# Mutating a nanobody against a PilZ domain

A proline lay on one strand of the target, its ring offering a small nonpolar surface beside a group of isoleucine, leucine and methionine side chains. The target was a PilZ domain-containing protein from Reinekea, and the binder was a 125-residue nanobody. All structures and binding effects described here were computed, and none was measured.

Target sequence: MTATRAPRFGQLEIPLTLIADDNSQILCSCRNISSTGAFLSVVDSEPALYVGMSLQTKMLKKGQLTNVRLIVERIQTDGFGVRFV

Starting nanobody: QVQLVESGGGLVQTGGSLRLSCAASGRTVSANSYGWFRQAPGKEREFVSSITAEGGITFYANSVKGRFTISRDNAKNTVYLQMNSLKAEDTAVYYCAAYTFYIDDRGVVAVQFYWGQGTQVTVSS

Computed backbone of the complex, before any changes:
């Protein structure tokens, strides 16, 4: 059993931790992901998000964890969208 | 390739406890996040808990917070789910999963999932 992309499992969302510029952590669920961005929901906190906010996370690239920068592009009642930089 | 083998399921009375184990093997197992998911008959598989590769940050579904604890032992490449105060609604097949956010050769961000075969947990009154 192996998948190259996350399968959909009803309301299943994939946890992702983001780091703000002040080094605070924002625990999120990733609902959608693409080559250019993602749609995320915040888990168990109420961070002060704003359009243009810079965030970071780590992703695997060529076997090595790499910092990836994200920019908040939109904020909705059920989540927020980011683009990868 | 990552392989996952769950164990520790069984029959337990309401209010009881079980500890599930998930042994991971294969390359790059330390880079994965790991999680537990469950599926009751006639329902879709749902998230229970996860633990990240770096920092060991844990997540829990609201239905299990305060009752379940996820942990990992990196020396043994094993993830555990301690389940306390079990209820009938916890009855399900519990699946271990490994997942990683990654950037492929084209620069595309994706998520890779690997699943175990599952272990049955039955909570009886």
């Amino acid at each position: 059993m192996t998948a190259t992309r996350a399968p959909r499992f009803g309301q299943l969302e994939i946890p992702l931790t983001l780091i703000a510029d002040d080094n605070s952590q924002i625990l999120c669920s990733c609902r959608n992901i693409s080559s250019t961005g993602a749609f995320l929901s915040v888990v168990d906190s109420e961070p002060a998000l704003y359009v243009g906010m810079s965030l970071q996370t780590k992703m695997l690239k060529k076997g090595q964890l790499t910092n990836v920068r994200l920019i908040v592009e939109r904020i909705q009642t059920d989540g927020f969208g980011v683009r990868f930089v | 390739q990552v392989q996952l083998v769950e164990s520790g399921g069984g029959l337990v009375q309401t209010g009881g406890s079980l500890r599930l184990s998930c042994a991971a093997s294969g390359r790059t197992v330390s880079a994965n996040s790991y999680g537990w998911f469950r599926q009751a008959p006639g329902k879709e598989r749902e998230f229970v808990s996860s633990i990240t590769a770096e920092g060991g940050i844990t997540f829990y579904a609201n239905s299990v917070k305060g009752r379940f604890t996820i942990s990992r032992d990196n020396a043994k490449n094993t993830v555990y789910l301690q389940m306390n105060s079990l209820k009938a609604e916890d009855t399900a097949v519990y699946y271990c999963a490994a997942y990683t956010f990654y950037i492929d050769d084209r620069g595309v961000v994706a998520v890779q999932f690997y699943w175990g075969q599952g272990t049955q947990v039955t909570v009886s009154s």

Numbering runs sequentially along each chain, without an antibody scheme. Each round mutated the parent, the best nanobody so far, and was compared with it.

## Round 1: F113Y

Phe113, in the binder's CDR3, rested against target Ile14. Tyrosine was predicted to be tolerated, and the parent stayed. The new ring also reached target Pro7 and Leu12, while binder Tyr114 met target Ala3. There was apparently room for a hydroxyl, but the added contacts brought no clear benefit.

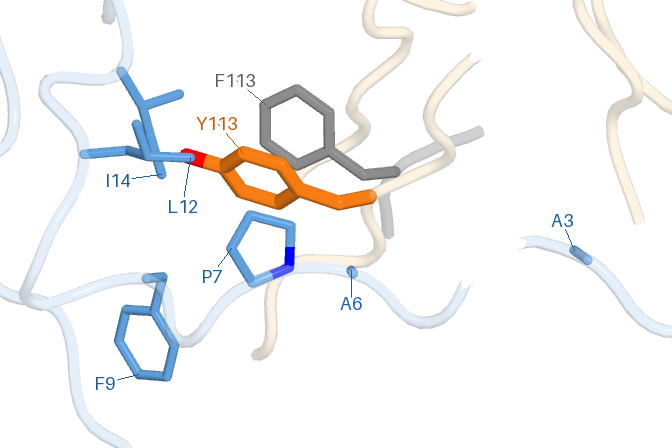
F113Y near target Pro7, Leu12 and Ile14, with the old side chain gray, the new one orange and target residues blue. Only one of the repeated predictions is pictured each time, with dashes for its possible hydrogen bonds; the discussion ignores those that don't recur across predictions.

## Round 2: F101P

CDR3 Phe101 lay among target Ile14, Leu16, Cys30, Ile33 and Met59, and formed a backbone hydrogen bond with target Leu60. Proline was predicted to weaken binding and was rejected. No reliable binding arrangement emerged. Proline lacks both the large ring and a backbone NH, so packing and backbone pairing may both have suffered.

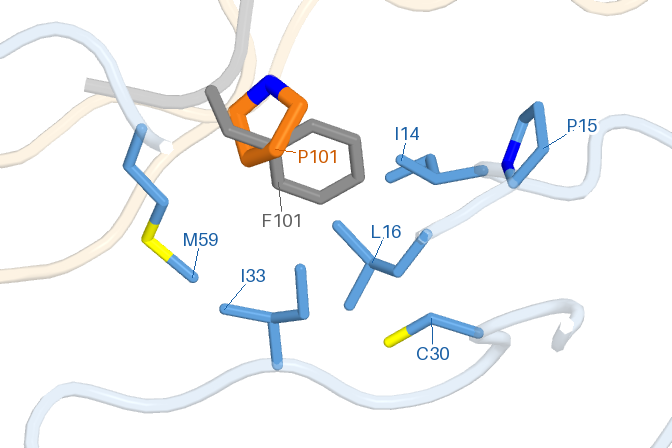
F101P with target Ile14, Leu16, Cys30, Ile33 and Met59.

## Round 3: A31I

Ala31 in CDR1 only grazed target Leu60. Isoleucine left predicted binding essentially unchanged and was not kept. It found no lasting partner, and binder Ser30 gained a contact with Leu60 as binder Thr100 lost one. The extra bulk seemed to have nothing to fill.

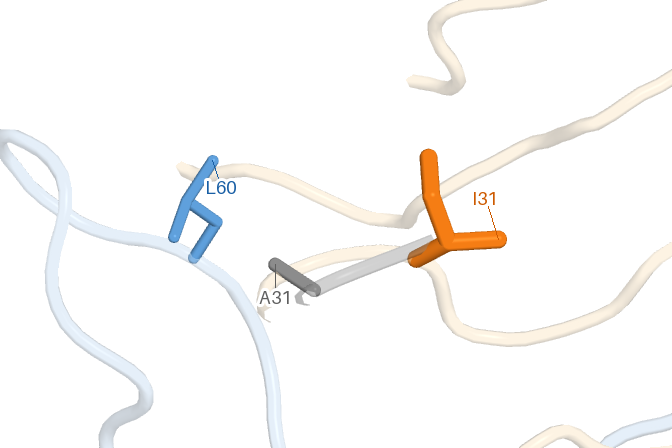
A31I and target Leu60.

## Round 4: F59V

CDR2 Phe59 covered target Pro15 and Leu27. The prediction was that valine would be tolerated, and the parent remained. Valine kept both contacts, suggesting that a smaller nonpolar group sufficed in this arrangement. Binder Ser50 replaced binder Phe47 against Pro15, and binder Ile103 reached target Val68.

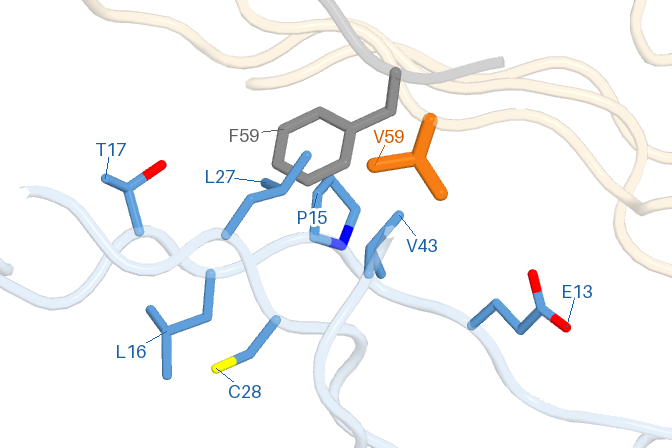
F59V with target Glu13, Pro15, Leu27 and Val43.

## Round 5: F101Q

This round returned to binder Phe101 and its nonpolar cluster around target Ile14, Ile33 and Met59. Glutamine was predicted to be damaging and was discarded. Again the complex could not be modelled with confidence. Glutamine retains a backbone NH, so the two substitutions together pointed to loss of the hydrophobic ring as the likely shared problem.

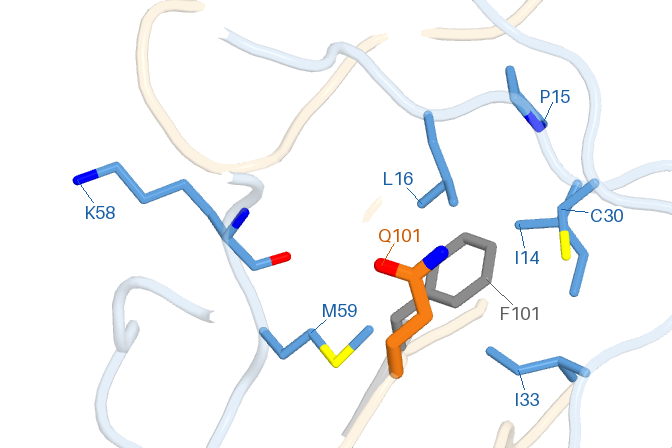
F101Q with target Ile14, Leu16, Cys30, Ile33 and Met59.

## Round 6: Y99I

Tyr99 in CDR3 leaned on target Ile14. Isoleucine was predicted to strengthen binding, and this variant became the parent.

Ile99 still touched Ile14, but the nanobody shifted. Binder Ser33 met target Pro15, and framework Phe37 and Phe47 met target Phe9 and Gln11, respectively. Binder Phe47 left Pro15, binder Glu54 left target Lys58, and binder Phe59 left target Leu27. The smaller side chain probably let the surfaces settle differently.

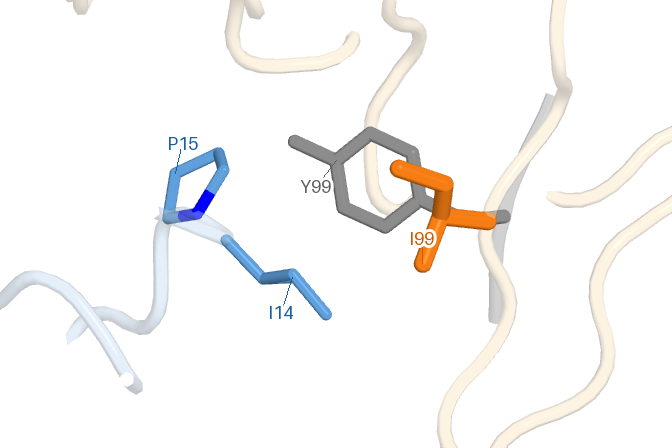
Y99I beside target Ile14 and Pro15.

## Round 7: I51V

CDR2 Ile51 made only glancing contact with target Pro15. Shortening it to valine was predicted to weaken binding, so isoleucine stayed. Valine touched Pro15 just as lightly, and binder Ser33 lost its contact there. These small differences offered no clear explanation.

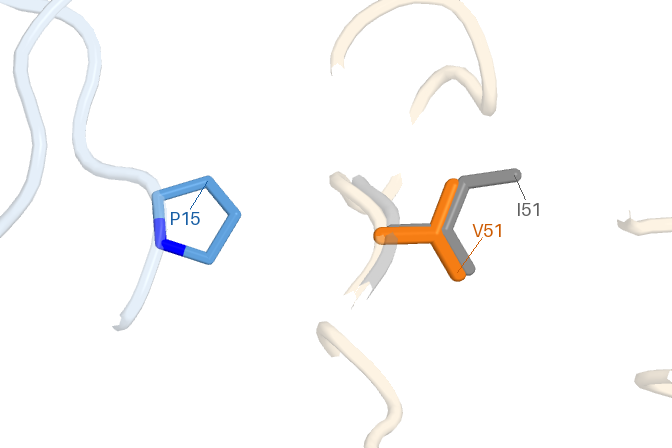
I51V near target Pro15.

## Round 8: S33N

Ser33 in CDR1 sat against target Pro15. Asparagine was predicted to be severely damaging and was dropped. It held no consistent contact with the target. Its larger, polar amide may have fitted poorly in the space beside the proline ring.

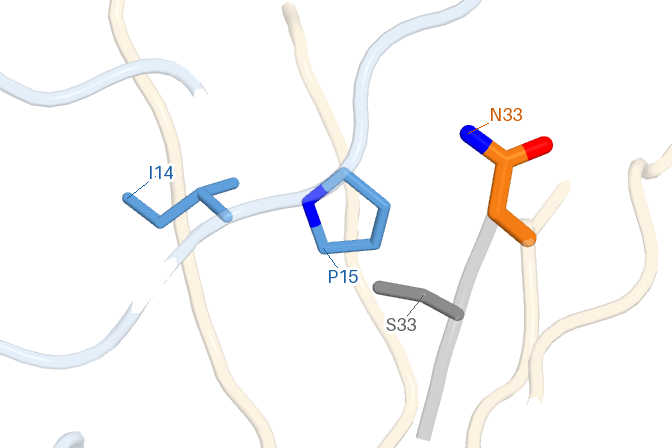
S33N with target Ile14 and Pro15.

## Round 9: T52D+I57L+V111Y+F113P

Binder Thr52, Ile57, Val111 and Phe113 touched target Pro15, Leu27, Ile33 and Pro7, respectively. Together the mutations were predicted to be tolerated, and none was carried forward.

Asp52 kept its contact, Leu57 added target Pro15, and Tyr111 added target Ile14. Pro113 lost touch with the target, and binder Ser33 left Pro15. Gains may have offset losses, but the individual effects could not be separated.

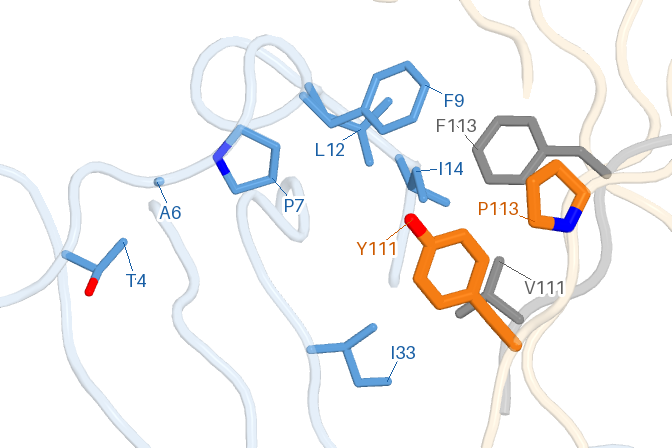
V111Y+F113P with target Pro7, Ile14 and Ile33.

## Round 10: T100V

CDR3 Thr100 packed against target Leu60. Valine, of nearly the same shape, was predicted to weaken binding and was not adopted. The Leu60 contact persisted, so the contacts did not explain the result. The threonine hydroxyl may have helped support the loop.

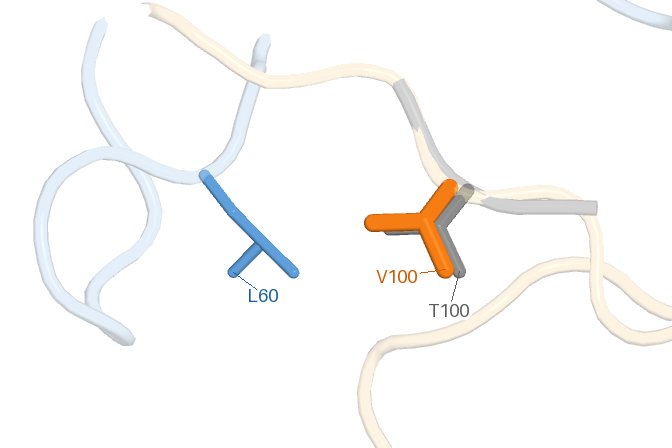
T100V against target Leu60.

## Round 11: F59T

In this parent, binder Phe59 spanned target Glu13, Pro15, Ser29 and Val43. Threonine was predicted to be damaging, and the parent was retained.

Thr59 merely brushed target Leu27, and the nanobody moved. Binder Ser33 left target Pro15 and binder Phe47 left target Gln11 and Glu13, while binder Ile99 and Trp115 gained target Pro15 and Pro7, respectively. Since valine had been tolerated earlier, either threonine's polarity or the ring's broader role in this parent could account for the difference.

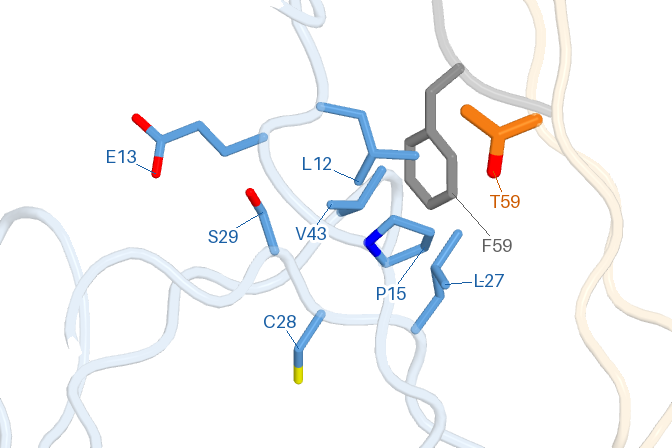
F59T with target Glu13, Pro15, Leu27, Ser29 and Val43.

## Round 12: T52S

Thr52 in CDR2 bordered target Pro15. Serine was predicted to be advantageous and entered the parent. It kept the contact, and binder Ile57 joined it on Pro15 as binder Ser33 withdrew. Removing a methyl group may have let CDR2 fit more closely. Evidently the Ser33 contact itself was dispensable, which favored crowding as the explanation for S33N.

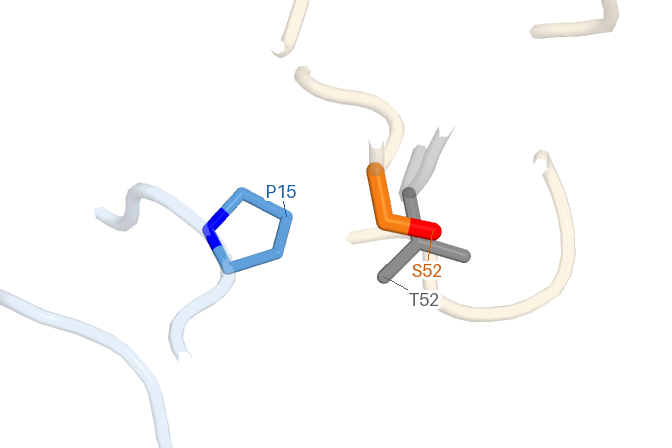
T52S beside target Pro15.

## Round 13: V109I

CDR3 Val109 rested on target Met59 and Phe84. Isoleucine made no appreciable difference to predicted binding, so valine remained. The longer side chain also reached target Val68, suggesting that this patch had spare room but did not reward filling it.

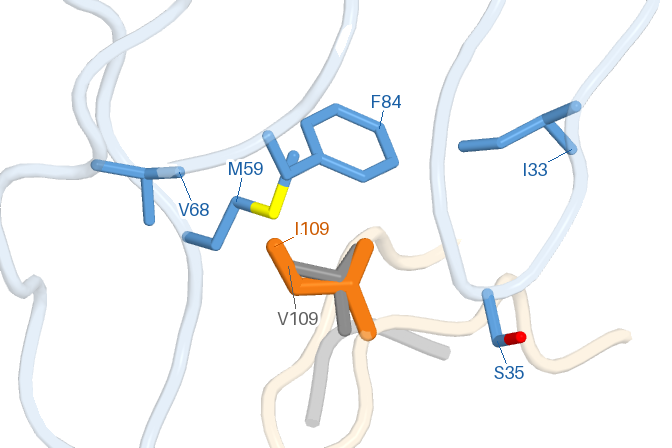
V109I with target Met59, Val68 and Phe84.

## Round 14: V109P

Binder Val109, still against target Met59 and Phe84, was next replaced with proline. This was predicted to strengthen binding and gave a new parent.

Pro109 kept both partners. Farther along, binder Gln112, Phe113 and Trp115 formed hydrogen bonds with target Thr4, the Phe113 bond joining the two backbones. Because extra bulk had not helped, proline probably acted by restricting the shape of CDR3.

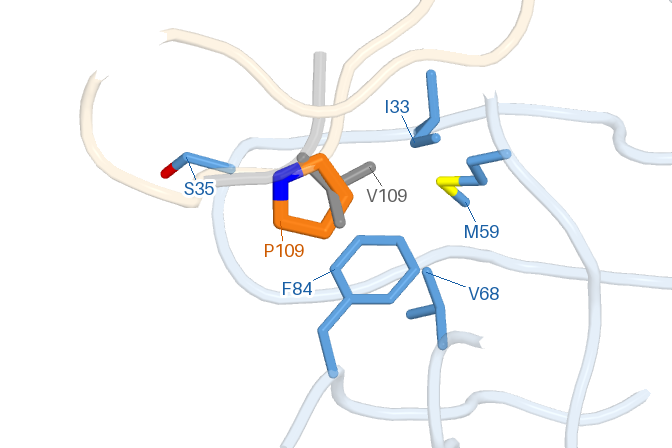
V109P with target Ile33, Met59 and Phe84.

## Round 15: S50N+I51A+F113P+Y114S

Binder Ser50 hydrogen-bonded to the backbone of target Glu13, and binder Ile51 grazed target Pro15. Binder Phe113 paired with the target Thr4 backbone and touched target Ala6, Pro7 and Phe9, while binder Tyr114 touched target Ala3. The combination was predicted to weaken binding greatly and was rejected.

Asn50 only skimmed Pro15, and the other new residues had no stable contacts. Binder Thr28, Phe47 and Gln112 also lost contacts, with target Leu60, Gln11 and Ala3, respectively. Losing hydrogen bonds and aromatic packing together was a plausible cause. No single mutation could be blamed, and F113P had appeared in a tolerated set on an earlier parent.

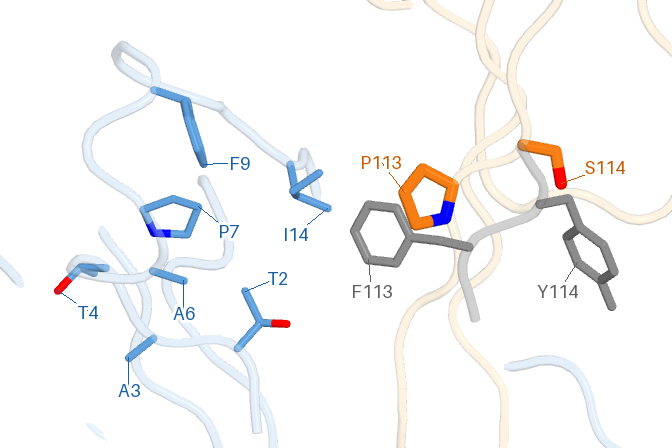
F113P+Y114S with target Ala3, Thr4, Ala6, Pro7 and Phe9.

## Round 16: Y34F+I103V+V111I+Q112R

Binder Tyr34 had no regular target partner. Binder Ile103 touched target Met59, Lys61, Thr66 and Val68 and paired with the target Leu60 backbone. Binder Val111 touched target Ala6 and Ile33, and binder Gln112 touched target Ala3 and hydrogen-bonded to Thr4. The set was predicted to be advantageous and was carried forward.

Val103 kept Met59, Lys61 and the backbone bond, while Ile111 traded Ala6 for target Ile14. Phe34 and Arg112 had no steady partners, and binder Phe113 left target Phe9. Better packing between Ile14 and Ile33 may have contributed, but no mutation was tested alone, and the contacts did not clearly explain the gain.

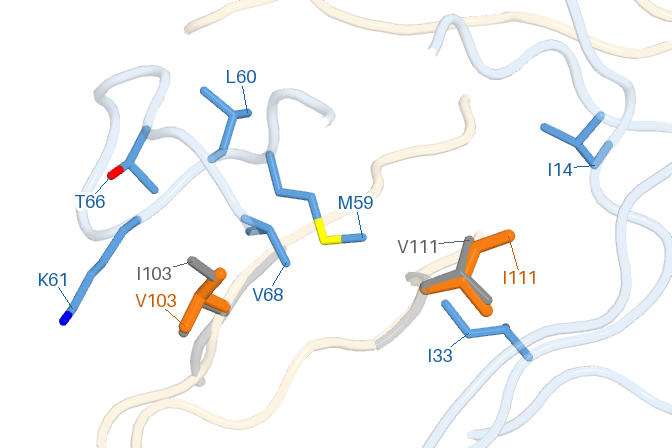
I103V+V111I with target Ile14, Ile33, Met59, Leu60 and Lys61.

## The resulting nanobody

The best design carried Y34F+T52S+Y99I+I103V+V109P+V111I+Q112R. It was predicted to bind far better than the starting nanobody, with a confidently modelled interface.

Final nanobody: QVQLVESGGGLVQTGGSLRLSCAASGRTVSANSFGWFRQAPGKEREFVSSISAEGGITFYANSVKGRFTISRDNAKNTVYLQMNSLKAEDTAVYYCAAITFYVDDRGVPAIRFYWGQGTQVTVSS

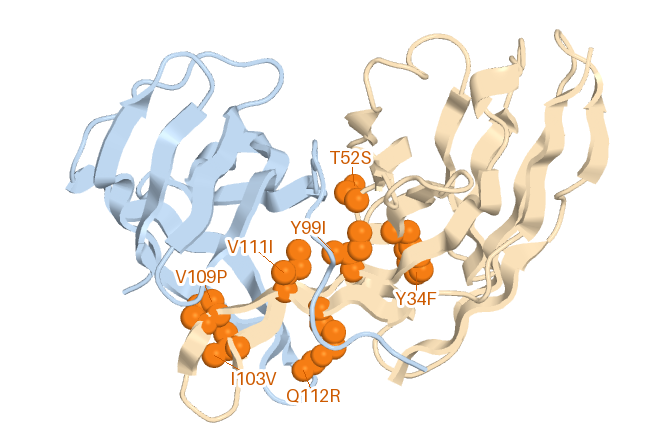
The whole final complex, with the target pale blue, the binder pale orange and side chains that differ from the start as orange spheres.

## What this target wanted from a binder

The predictions favored a hydrophobic CDR3 built around binder Phe101, whose ring sat among target Ile14, Leu16, Cys30, Ile33 and Met59. Binder residues 101 and 103 held the target Leu60 backbone with hydrogen bonds. Isoleucine was preferred to tyrosine at binder position 99, threonine to valine at 100, and proline to valine at 109, against target Met59 and Phe84.

Around target Pro15, the predictions favored small serines at binder positions 33 and 52, with nonpolar cover from binder Ile57 and Phe59. Binder Ser50 hydrogen-bonded to the target Glu13 backbone, and framework Phe37 and Phe47 covered target Leu12 and its neighbors.

The changes to avoid, according to the predictions, were replacing binder Phe101 with proline or glutamine, enlarging Ser33 to asparagine, shortening Ile51, putting threonine at 59, and altering positions 50, 51, 113 and 114 together as in round 15. Extra contacts alone, as with F113Y and V109I, did not improve predicted binding.